Antibody Fv design against a Medicago truncatula putative protein kinase

The target is a putative non-specific serine/threonine protein kinase from Medicago truncatula, possibly just one domain of it. The site is a surface of short strands and neighbouring loops, mixing aromatic, polar and charged side chains.

Target sequence: MFDSPTHDLRGTVSPNLGNLSFLVILDLKNNSFGGQLPTELCSLCRLKVLDFSYNEFVGGIPNALGDLSQLQYLYLGANNFSGFLPQSIGNLRRLKVLKIGNNKLSRLIPQTISNMSSLEYLGLPFNYFSGGK

Starting Fv: VH: QVQLQESGPGLVKPSETLSLTCSVSGGSISRHAWTWIRQPPGKGLEWVGYITLKDYTNYNPSLKSRITISVAPSKNHFSLELTSMTAADTAVYYCARSEDFDNLYFDYWGQGTLVTVSS VL: DIVMTQSPVSLPVTPGEPASISCNSSQSLSITKRFISLDWYLQKPGQSPKLMIYLASRRAFGVPDRFSGSGSGTDFTLKISRVEAEDVGVYYCMQELQFPLTFGPGTRVDIK

Computed backbone of the complex, before any changes:
């Protein structure tokens, strides 16, 4: 478990964090991390909790995030993520909570979310998602 | 079990600033979203605004720059300041909690405090 | 702003009978068919509001199964299968889709 939720840490997340294949919980909530998510984090095959909320991340949410087959809780809210919520989010068959509010995400919410039968909560407010009624 | 309690003056003169405090017990102010909601007598509910981690706030545009919501973590309190009070601001003021800014259903409420604006 | 409306304004009820309250929004509150940003509160006389239903259909902790919520898009319903005397008060719907958060004007439920 790697947990630094209340420190005011700065910088970027190293791609080498993806080498910690034993991680079940990765919690960097409420820091000042910036830059893009390294796609190497998507190799953390045992990860159940990913919380990067309340940081300064930018860029897109990687398609490869859908490879985190054990993930149950995904918190990316209160950052500067942009682009789309990728279709591969629907691959997260164990996901119970998805919170990505307060970012700069755009376009339609993926229809693959309908396939996420374990999902108990979906938090999307404060983005630029279009149309999707 | 989380409990919220509003405190502050019950009477405010026109043009003065309202200052209310919400005391939180049974939980930490350093988590969740903390909200003010008001209800004019005999009327419906109006969302005022909230504060979260990193002092992120969101305020009702109808009250614009008159609102300041802040946290005193050492006292486990959060507060509301509402400037330039008028008779239209007479209401019962509630504090409330939600899990965060993206779970905005309020699972705990204070008992409310009536604030009357009169000369 | 998303405008919320409710009907009826007042609903006299007989204990033991069902009751139904409508809420409508000026735009869709459905993120998906399963995730709908609509909540219901009950304010009993002299009390603060209490969360009853969240996300259109989920009962809050401690809320009896006689309460159910349904609806999607712009049209929502709160139902009480068998009204009890303790169910009197004003029921408010609220949208949590976008800011400012807005409440419906309320439906007063009273015993006949």
């Amino acid at each position: 478990m790697f947990d630094s939720p209340t420190h005011d840490l700065r910088g970027t997340v190293s791609p080498n964090l993806g080498n910690l294949s034993f991680l079940v919980i990765l919690d960097l909530k409420n820091n000042s991390f910036g830059g893009q998510l390294p796609t190497e984090l998507c190799s953390l095959c045992r990860l159940k909790v990913l919380d990067f909320s309340y940081n300064e991340f930018v860029g897109g949410i990687p398609n490869a995030l859908g490879d985190l087959s054990q993930l149950q809780y995904l918190y990316l809210g209160a950052n500067n993520f942009s682009g789309f919520l990728p279709q591969s989010i629907g691959n997260l068959r164990r996901l119970k909570v998805l919170k990505i509010g307060n970012n700069k995400l755009s376009r339609l919410i993926p229809q693959t979310i309908s396939n996420m039968s374990s999902l108990e909560y979906l938090g999307l407010p404060f983005n630029y998602f279009s149309g999707g009624k | 079990q989380v409990q919220l309690q509003e405190s502050g003056p019950g009477l405010v003169k026109p043009s003065e600033t309202l200052s209310l405090t919400c005391s939180v017990s049974g939980g930490s102010i350093s988590r969740h979203a903390w909200t003010w909601i008001r209800q004019p007598p005999g009327k419906g509910l109006e969302w005022v605004g909230y504060i979260t981690l990193k002092d992120y706030t969101n305020y009702n545009p109808s009250l614009k720059s008159r609102i300041t919501i802040s946290v005193a973590p050492s006292k486990n309190h959060f507060s509301l300041e509402l400037t330039s009070m008028t008779a239209a601001d007479t209401a019962v003021y509630y504090c409330a909690r939600s899990e965060d800014f993206d779970n905005l259903y309020f699972d705990y409420w204070g008992q409310g405090t009536l604030v009357t604006v009169s000369s | 702003d998303i405008v919320m409306t409710q009907s009826p304004v007042s609903l006299p009820v007989t204990p033991g009978e069902p009751a139904s309250i409508s809420c409508n929004s000026s735009q869709s509150l459905s993120i998906t068919k399963r995730f709908i940003s609509l909540d219901w509160y009950l304010q009993k006389p002299g009390q603060s509001p209490k969360l009853m239903i969240y996300l259109a259909s989920r009962r809050a902790f401690g809320v009896p199964d006689r309460f159910s919520g349904s609806g999607s898009g712009t049209d929502f319903t709160l139902k009480i299968s068998r009204v009890e005397a303790e169910d009197v008060g004003v029921y408010y719907c609220m949208q949590e889709l976008q800011f400012p958060l807005t409440f419906g004007p309320g439906t007063r439920v009273d015993i006949k």

All structures and binding effects here are computed, not measured. Numbering runs sequentially along each chain, without an antibody scheme. Binder residues are marked heavy or light, and unmarked residues are the target's. Each trial is made on the best design so far, called the template.

Trial 1, heavy K54S+E99I+F101Y, may well bind less tightly than the template, according to the prediction. Heavy S54 gives up the lysine's contacts with N30, N31 and Y54, and heavy I99 has no steady contact. Heavy Y101 reaches S53 and K99 but leaves N102 and F126. The whole pose shifts, so no single swap can be blamed.

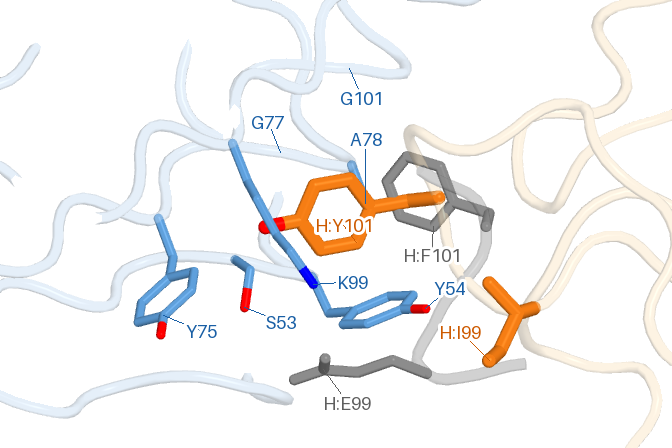
Heavy F101Y+E99I near Y54 and K99, with old side chains gray, new ones orange and target residues blue. Only one of the repeated predictions is pictured each time, with dashes for its possible hydrogen bonds; some don't hold up in repeat predictions, and the text doesn't count them.

In trial 2, following heavy Y56R + light S37Q, predicted affinity increases. Heavy R56 keeps the tyrosine's packing against Y54 and A78 and adds a hydrogen bond to N102, as suits a long side chain with a polar tip. Light Q37 reaches P125, where the serine had no steady contact, and heavy D100 gains a salt bridge to K99. Either swap may contribute, and both enter the template.

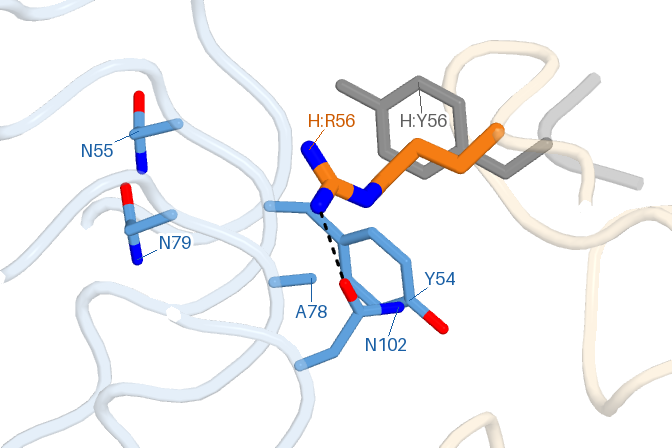
Heavy Y56R beside Y54, A78 and N102.

With heavy A33S+F101Y+Y105R in place in trial 3, modelled binding rises. Heavy Y101 retains the phenylalanine's contacts, adds S53 and K99, and hydrogen-bonds to the G77 backbone. Heavy S33 has no steady contact and heavy R105 only grazes Y121. The tyrosine is a plausible contributor, but it also appears in trial 1, so any benefit seems to depend on context. All three swaps carry forward.

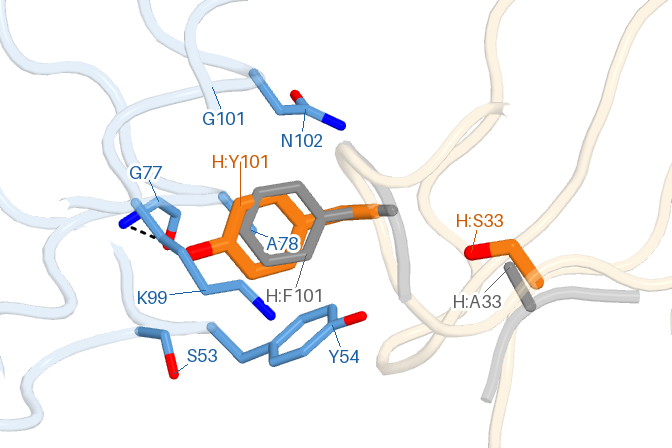
Heavy F101Y+A33S with S53, G77 and K99.

If heavy R56G + light I31T+F99P is made, as in trial 4, binding is expected to be far poorer. Glycine removes the arginine's packing against A78 and its hydrogen bonds to N79 and N102. Light T31 keeps I109 and L124 but loses L122, while light P99 still meets F126. The missing arginine is the likeliest cause, though it is not isolated.

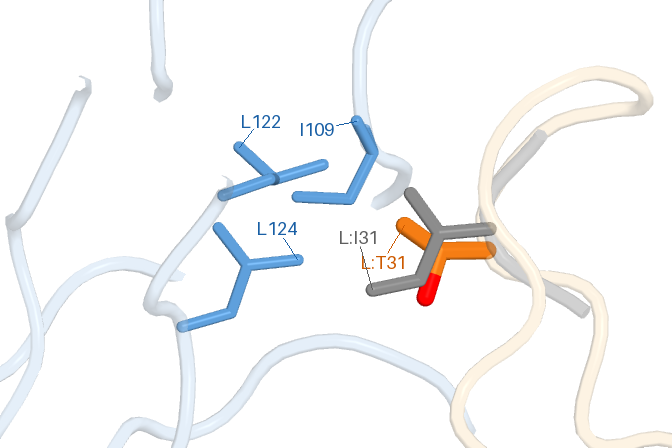
Light I31T among I109, L122 and L124.

Trial 5 carries heavy L53F+R56H and is predicted to underperform the template. Heavy F53 adds contact with N30, but heavy H56 rests only against Y54. Histidine is probably too short to replace the arginine's bonds to N79 and N102.

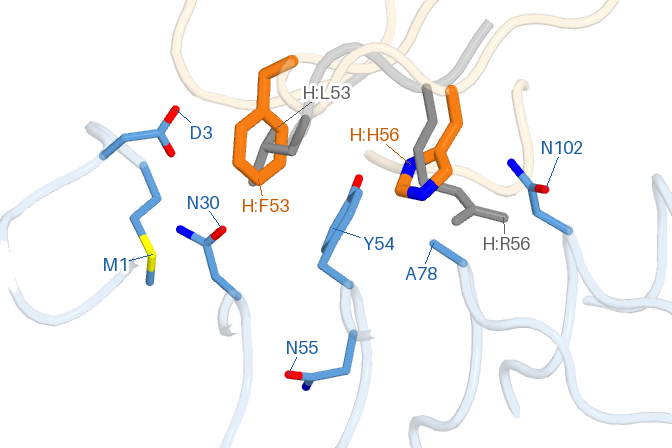
Heavy R56H+L53F near N30, Y54 and N102.

Trial 6, heavy L53V + light R34P+E96D, is predicted to bind about as tightly as the template, which stays unchanged. Heavy V53 preserves the packing against Y54, and light D96 remains peripheral. Light P34 loses the arginine's hydrogen bond to the L119 backbone, perhaps offset by new bonds from heavy N103 to Y121 and L122.

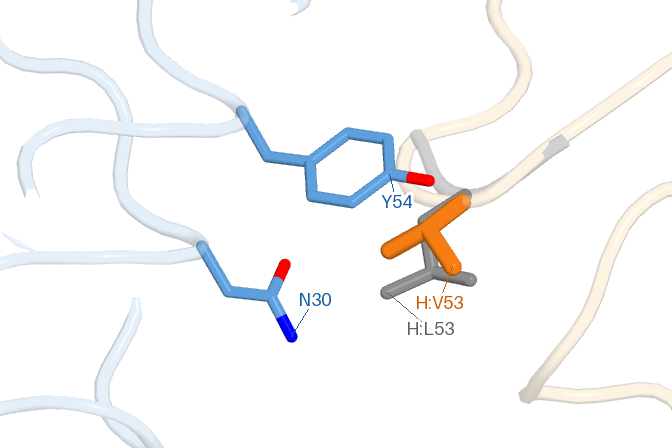
Heavy L53V beside N30 and Y54.

In trial 7, following heavy Y50I+R56V + light F35R, computed affinity decreases sharply. The swaps remove two side chains that hydrogen-bond to N102 and put a charge in place of the ring lying along L119 to L122. The variant cannot be placed reliably on the target, so there are no new contacts to explain the result.

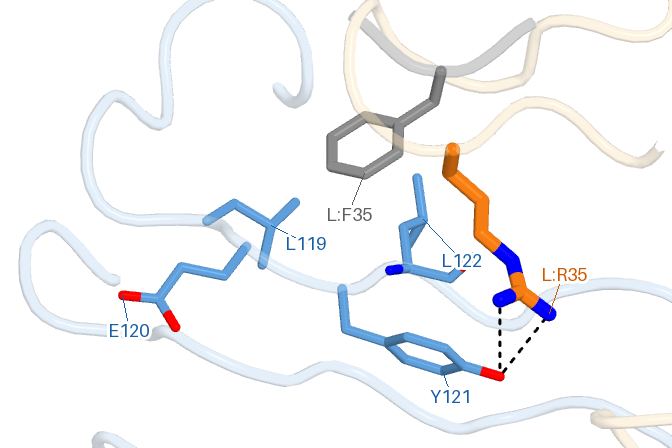
Light F35R with the target stretch from L119 to L122.

With heavy D100G+N103T in place in trial 8, predicted binding falls. Glycine forfeits the aspartate's hydrogen bond to Y54 and salt bridge to K99, and heavy D102 loses packing against K99 and G123. Heavy 103 makes only glancing contact before and after, which points to the lost carboxylate.

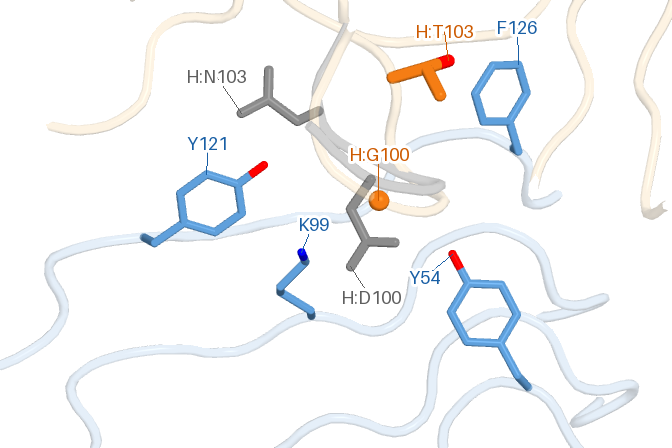
Heavy D100G+N103T with Y54, K99, Y121 and F126.

If heavy D100V is made alone, as in trial 9, binding is expected to be poorer. Valine bonds to N102 through its backbone but cannot replace the polar links to Y54 and K99. Neighbouring heavy Y101 also loses its bond to G77, suggesting that the aspartate helps seat CDR-H3.

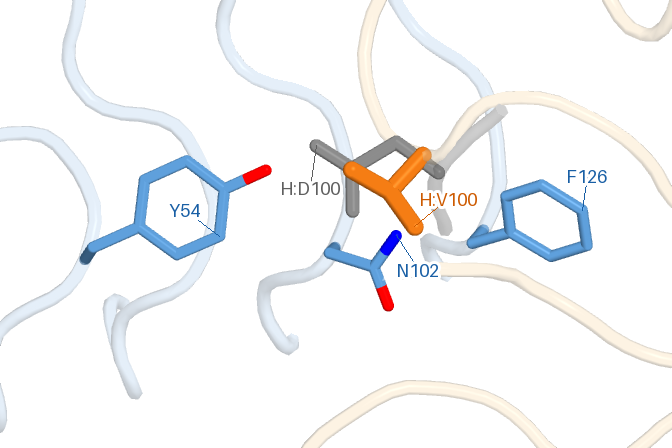
Heavy D100V near Y54, N102 and F126, with the old binder laid onto the new pose.

Trial 10 carries heavy Y101S+D102Y+L104F and underperforms the template in modelled binding. Heavy S101 trades the ring's broad packing for a hydrogen bond to Y54. Heavy Y102 takes over contact with G77 and G101 but lacks the aspartate's salt bridge to K99, and heavy F104 keeps F126 while losing P125. Moving the ring one position along apparently does not make up for these losses.

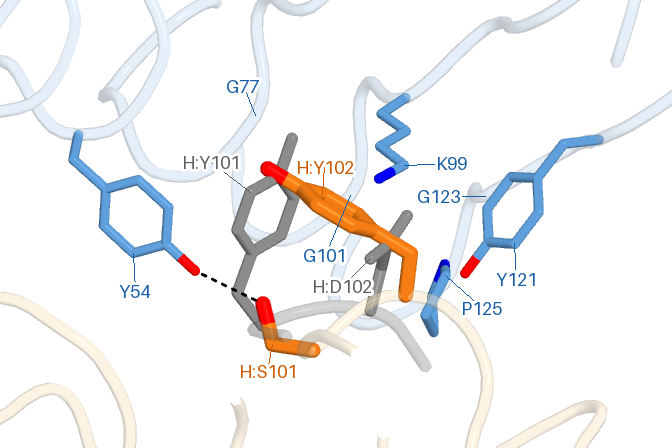
Heavy D102Y+Y101S with Y54, G77, K99 and Y121.

Trial 11, heavy K54Y+R56N + light Q27Y, is predicted to bind much less tightly than the template. The tyrosine at heavy 54 gains packing against K29 and N30 but drops a salt bridge to D8. Heavy N56, though polar, no longer reaches N79 or N102. New bonds from light Y27 to the F129 and G131 backbones seem insufficient to compensate.

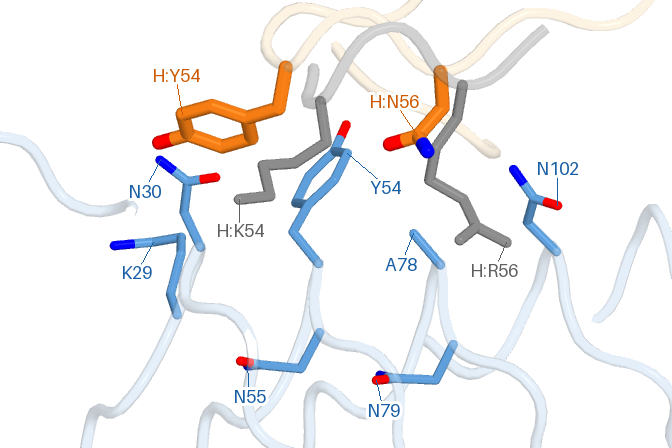
Heavy R56N+K54Y near target N30, Y54, N79 and N102.

In trial 12, following heavy Y50R, predicted affinity increases, and the swap joins the template. Arginine keeps the contact with F126 but loses the tyrosine's hydrogen bond to N102, so local contacts do not explain the gain. It may be indirect, since light Q27 and light R34 gain bonds to the backbones of G131 and M116 respectively.

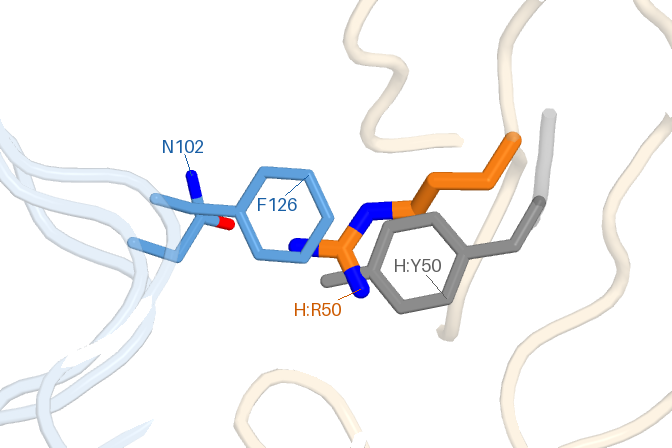
Heavy Y50R beside N102 and F126.

With light R34K in place in trial 13, computed binding stays about level, and the swap is not kept. Lysine holds the bond to the L119 backbone and loses the one to M116. Together with the proline in trial 6, this suggests a tolerant position.

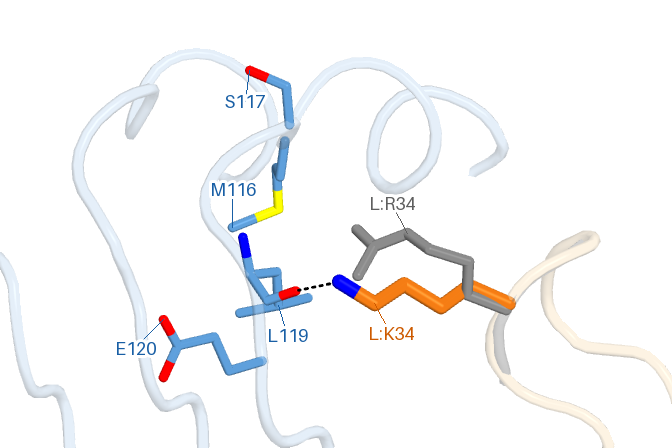
Light R34K beside M116 and L119.

If heavy L53G is made, as in trial 14, binding is expected to be poorer. Leucine lies against N30 and Y54, whereas glycine only brushes Y54. Lost packing and a more flexible loop are both plausible causes.

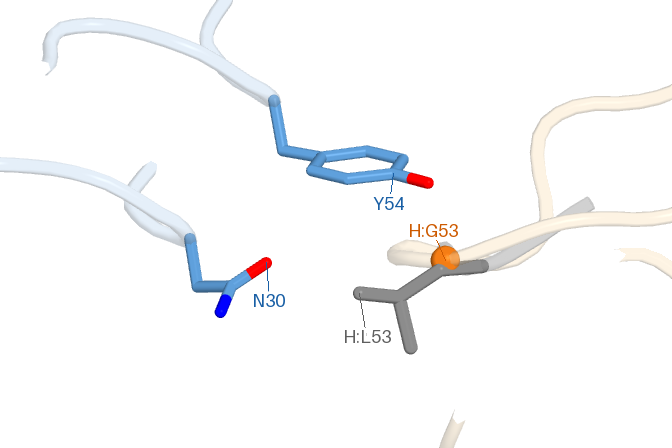
Heavy L53G beside N30 and Y54.

Trial 15 carries heavy N58D + light T32S and roughly matches the template in predicted binding. Heavy D58 stays against F126 and adds a hydrogen bond to N102. Light S32 loses the threonine's contact with I113, which light I31 picks up. Neither swap carries forward.

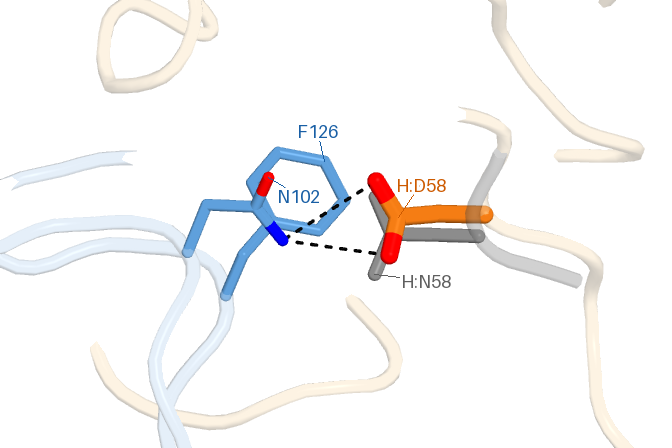
Heavy N58D beside N102 and F126.

Trial 16, heavy L53N+N103A, may well bind less tightly than the template, as modelled. Heavy N53 still meets Y54 but exchanges packing against N30 for a hydrogen bond, which may not repay the cost of desolvating an amide. Heavy A103 loses only a faint contact with Y121, although its share cannot be separated.

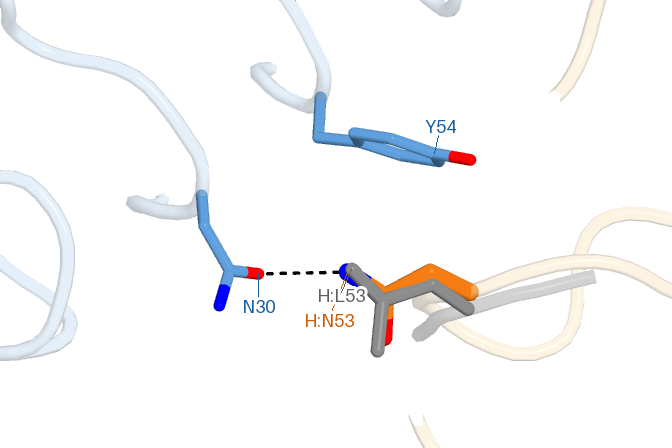
Heavy L53N beside N30 and Y54.

In trial 17, following heavy R56F, predicted affinity decreases. Phenylalanine lies against Y54, A78 and N102 but cannot make the arginine's hydrogen bonds to N102 and the N79 backbone. This single swap suggests that packing alone serves the position less well.

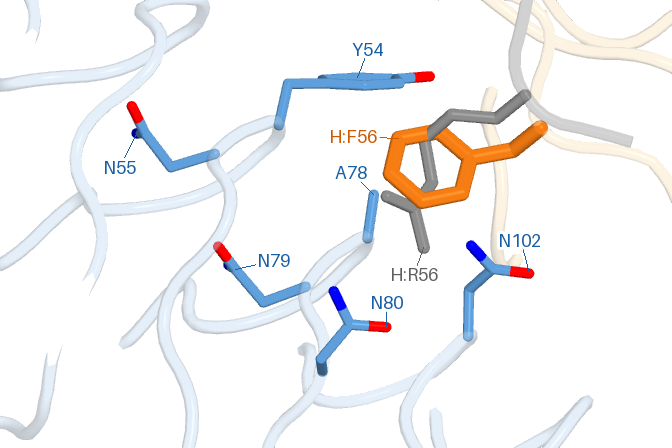
Heavy R56F with Y54, A78, N79 and N102.

The best design is that of trial 12, carrying heavy A33S+Y50R+Y56R+F101Y+Y105R + light S37Q. It is predicted to bind far better than the starting Fv, and its interface is modelled with confidence.

Final Fv: VH: QVQLQESGPGLVKPSETLSLTCSVSGGSISRHSWTWIRQPPGKGLEWVGRITLKDRTNYNPSLKSRITISVAPSKNHFSLELTSMTAADTAVYYCARSEDYDNLRFDYWGQGTLVTVSS VL: DIVMTQSPVSLPVTPGEPASISCNSSQSLSITKRFIQLDWYLQKPGQSPKLMIYLASRRAFGVPDRFSGSGSGTDFTLKISRVEAEDVGVYYCMQELQFPLTFGPGTRVDIK

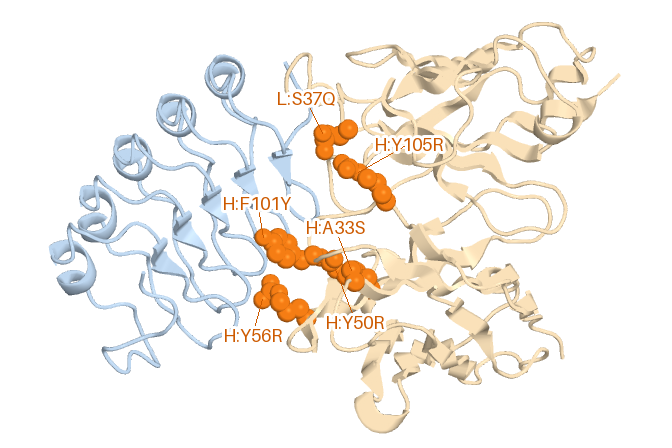
The final complex, with the target pale blue, the binder pale orange and side chains changed from the start as orange spheres.

The predictions favor an interface led by CDR-H2 and CDR-H3. In CDR-H2 they favor arginine at heavy 56 to reach N79 and N102, arginine at heavy 50 beside F126, and an aliphatic side chain at heavy 53 against Y54. In CDR-H3 they favor aspartate at heavy 100 to engage Y54 and K99. Evidence from combined swaps also supports tyrosine at heavy 101 over G77 and A78, aspartate at heavy 102 beside K99, and leucine at heavy 104 against P125 and F126. Light I31 and light F35 supply hydrophobic packing around L122, though neither is tested alone, while light 34 tolerates change. The predictions disfavor replacing heavy R56, removing the acids around K99, and making heavy 53 tiny or polar.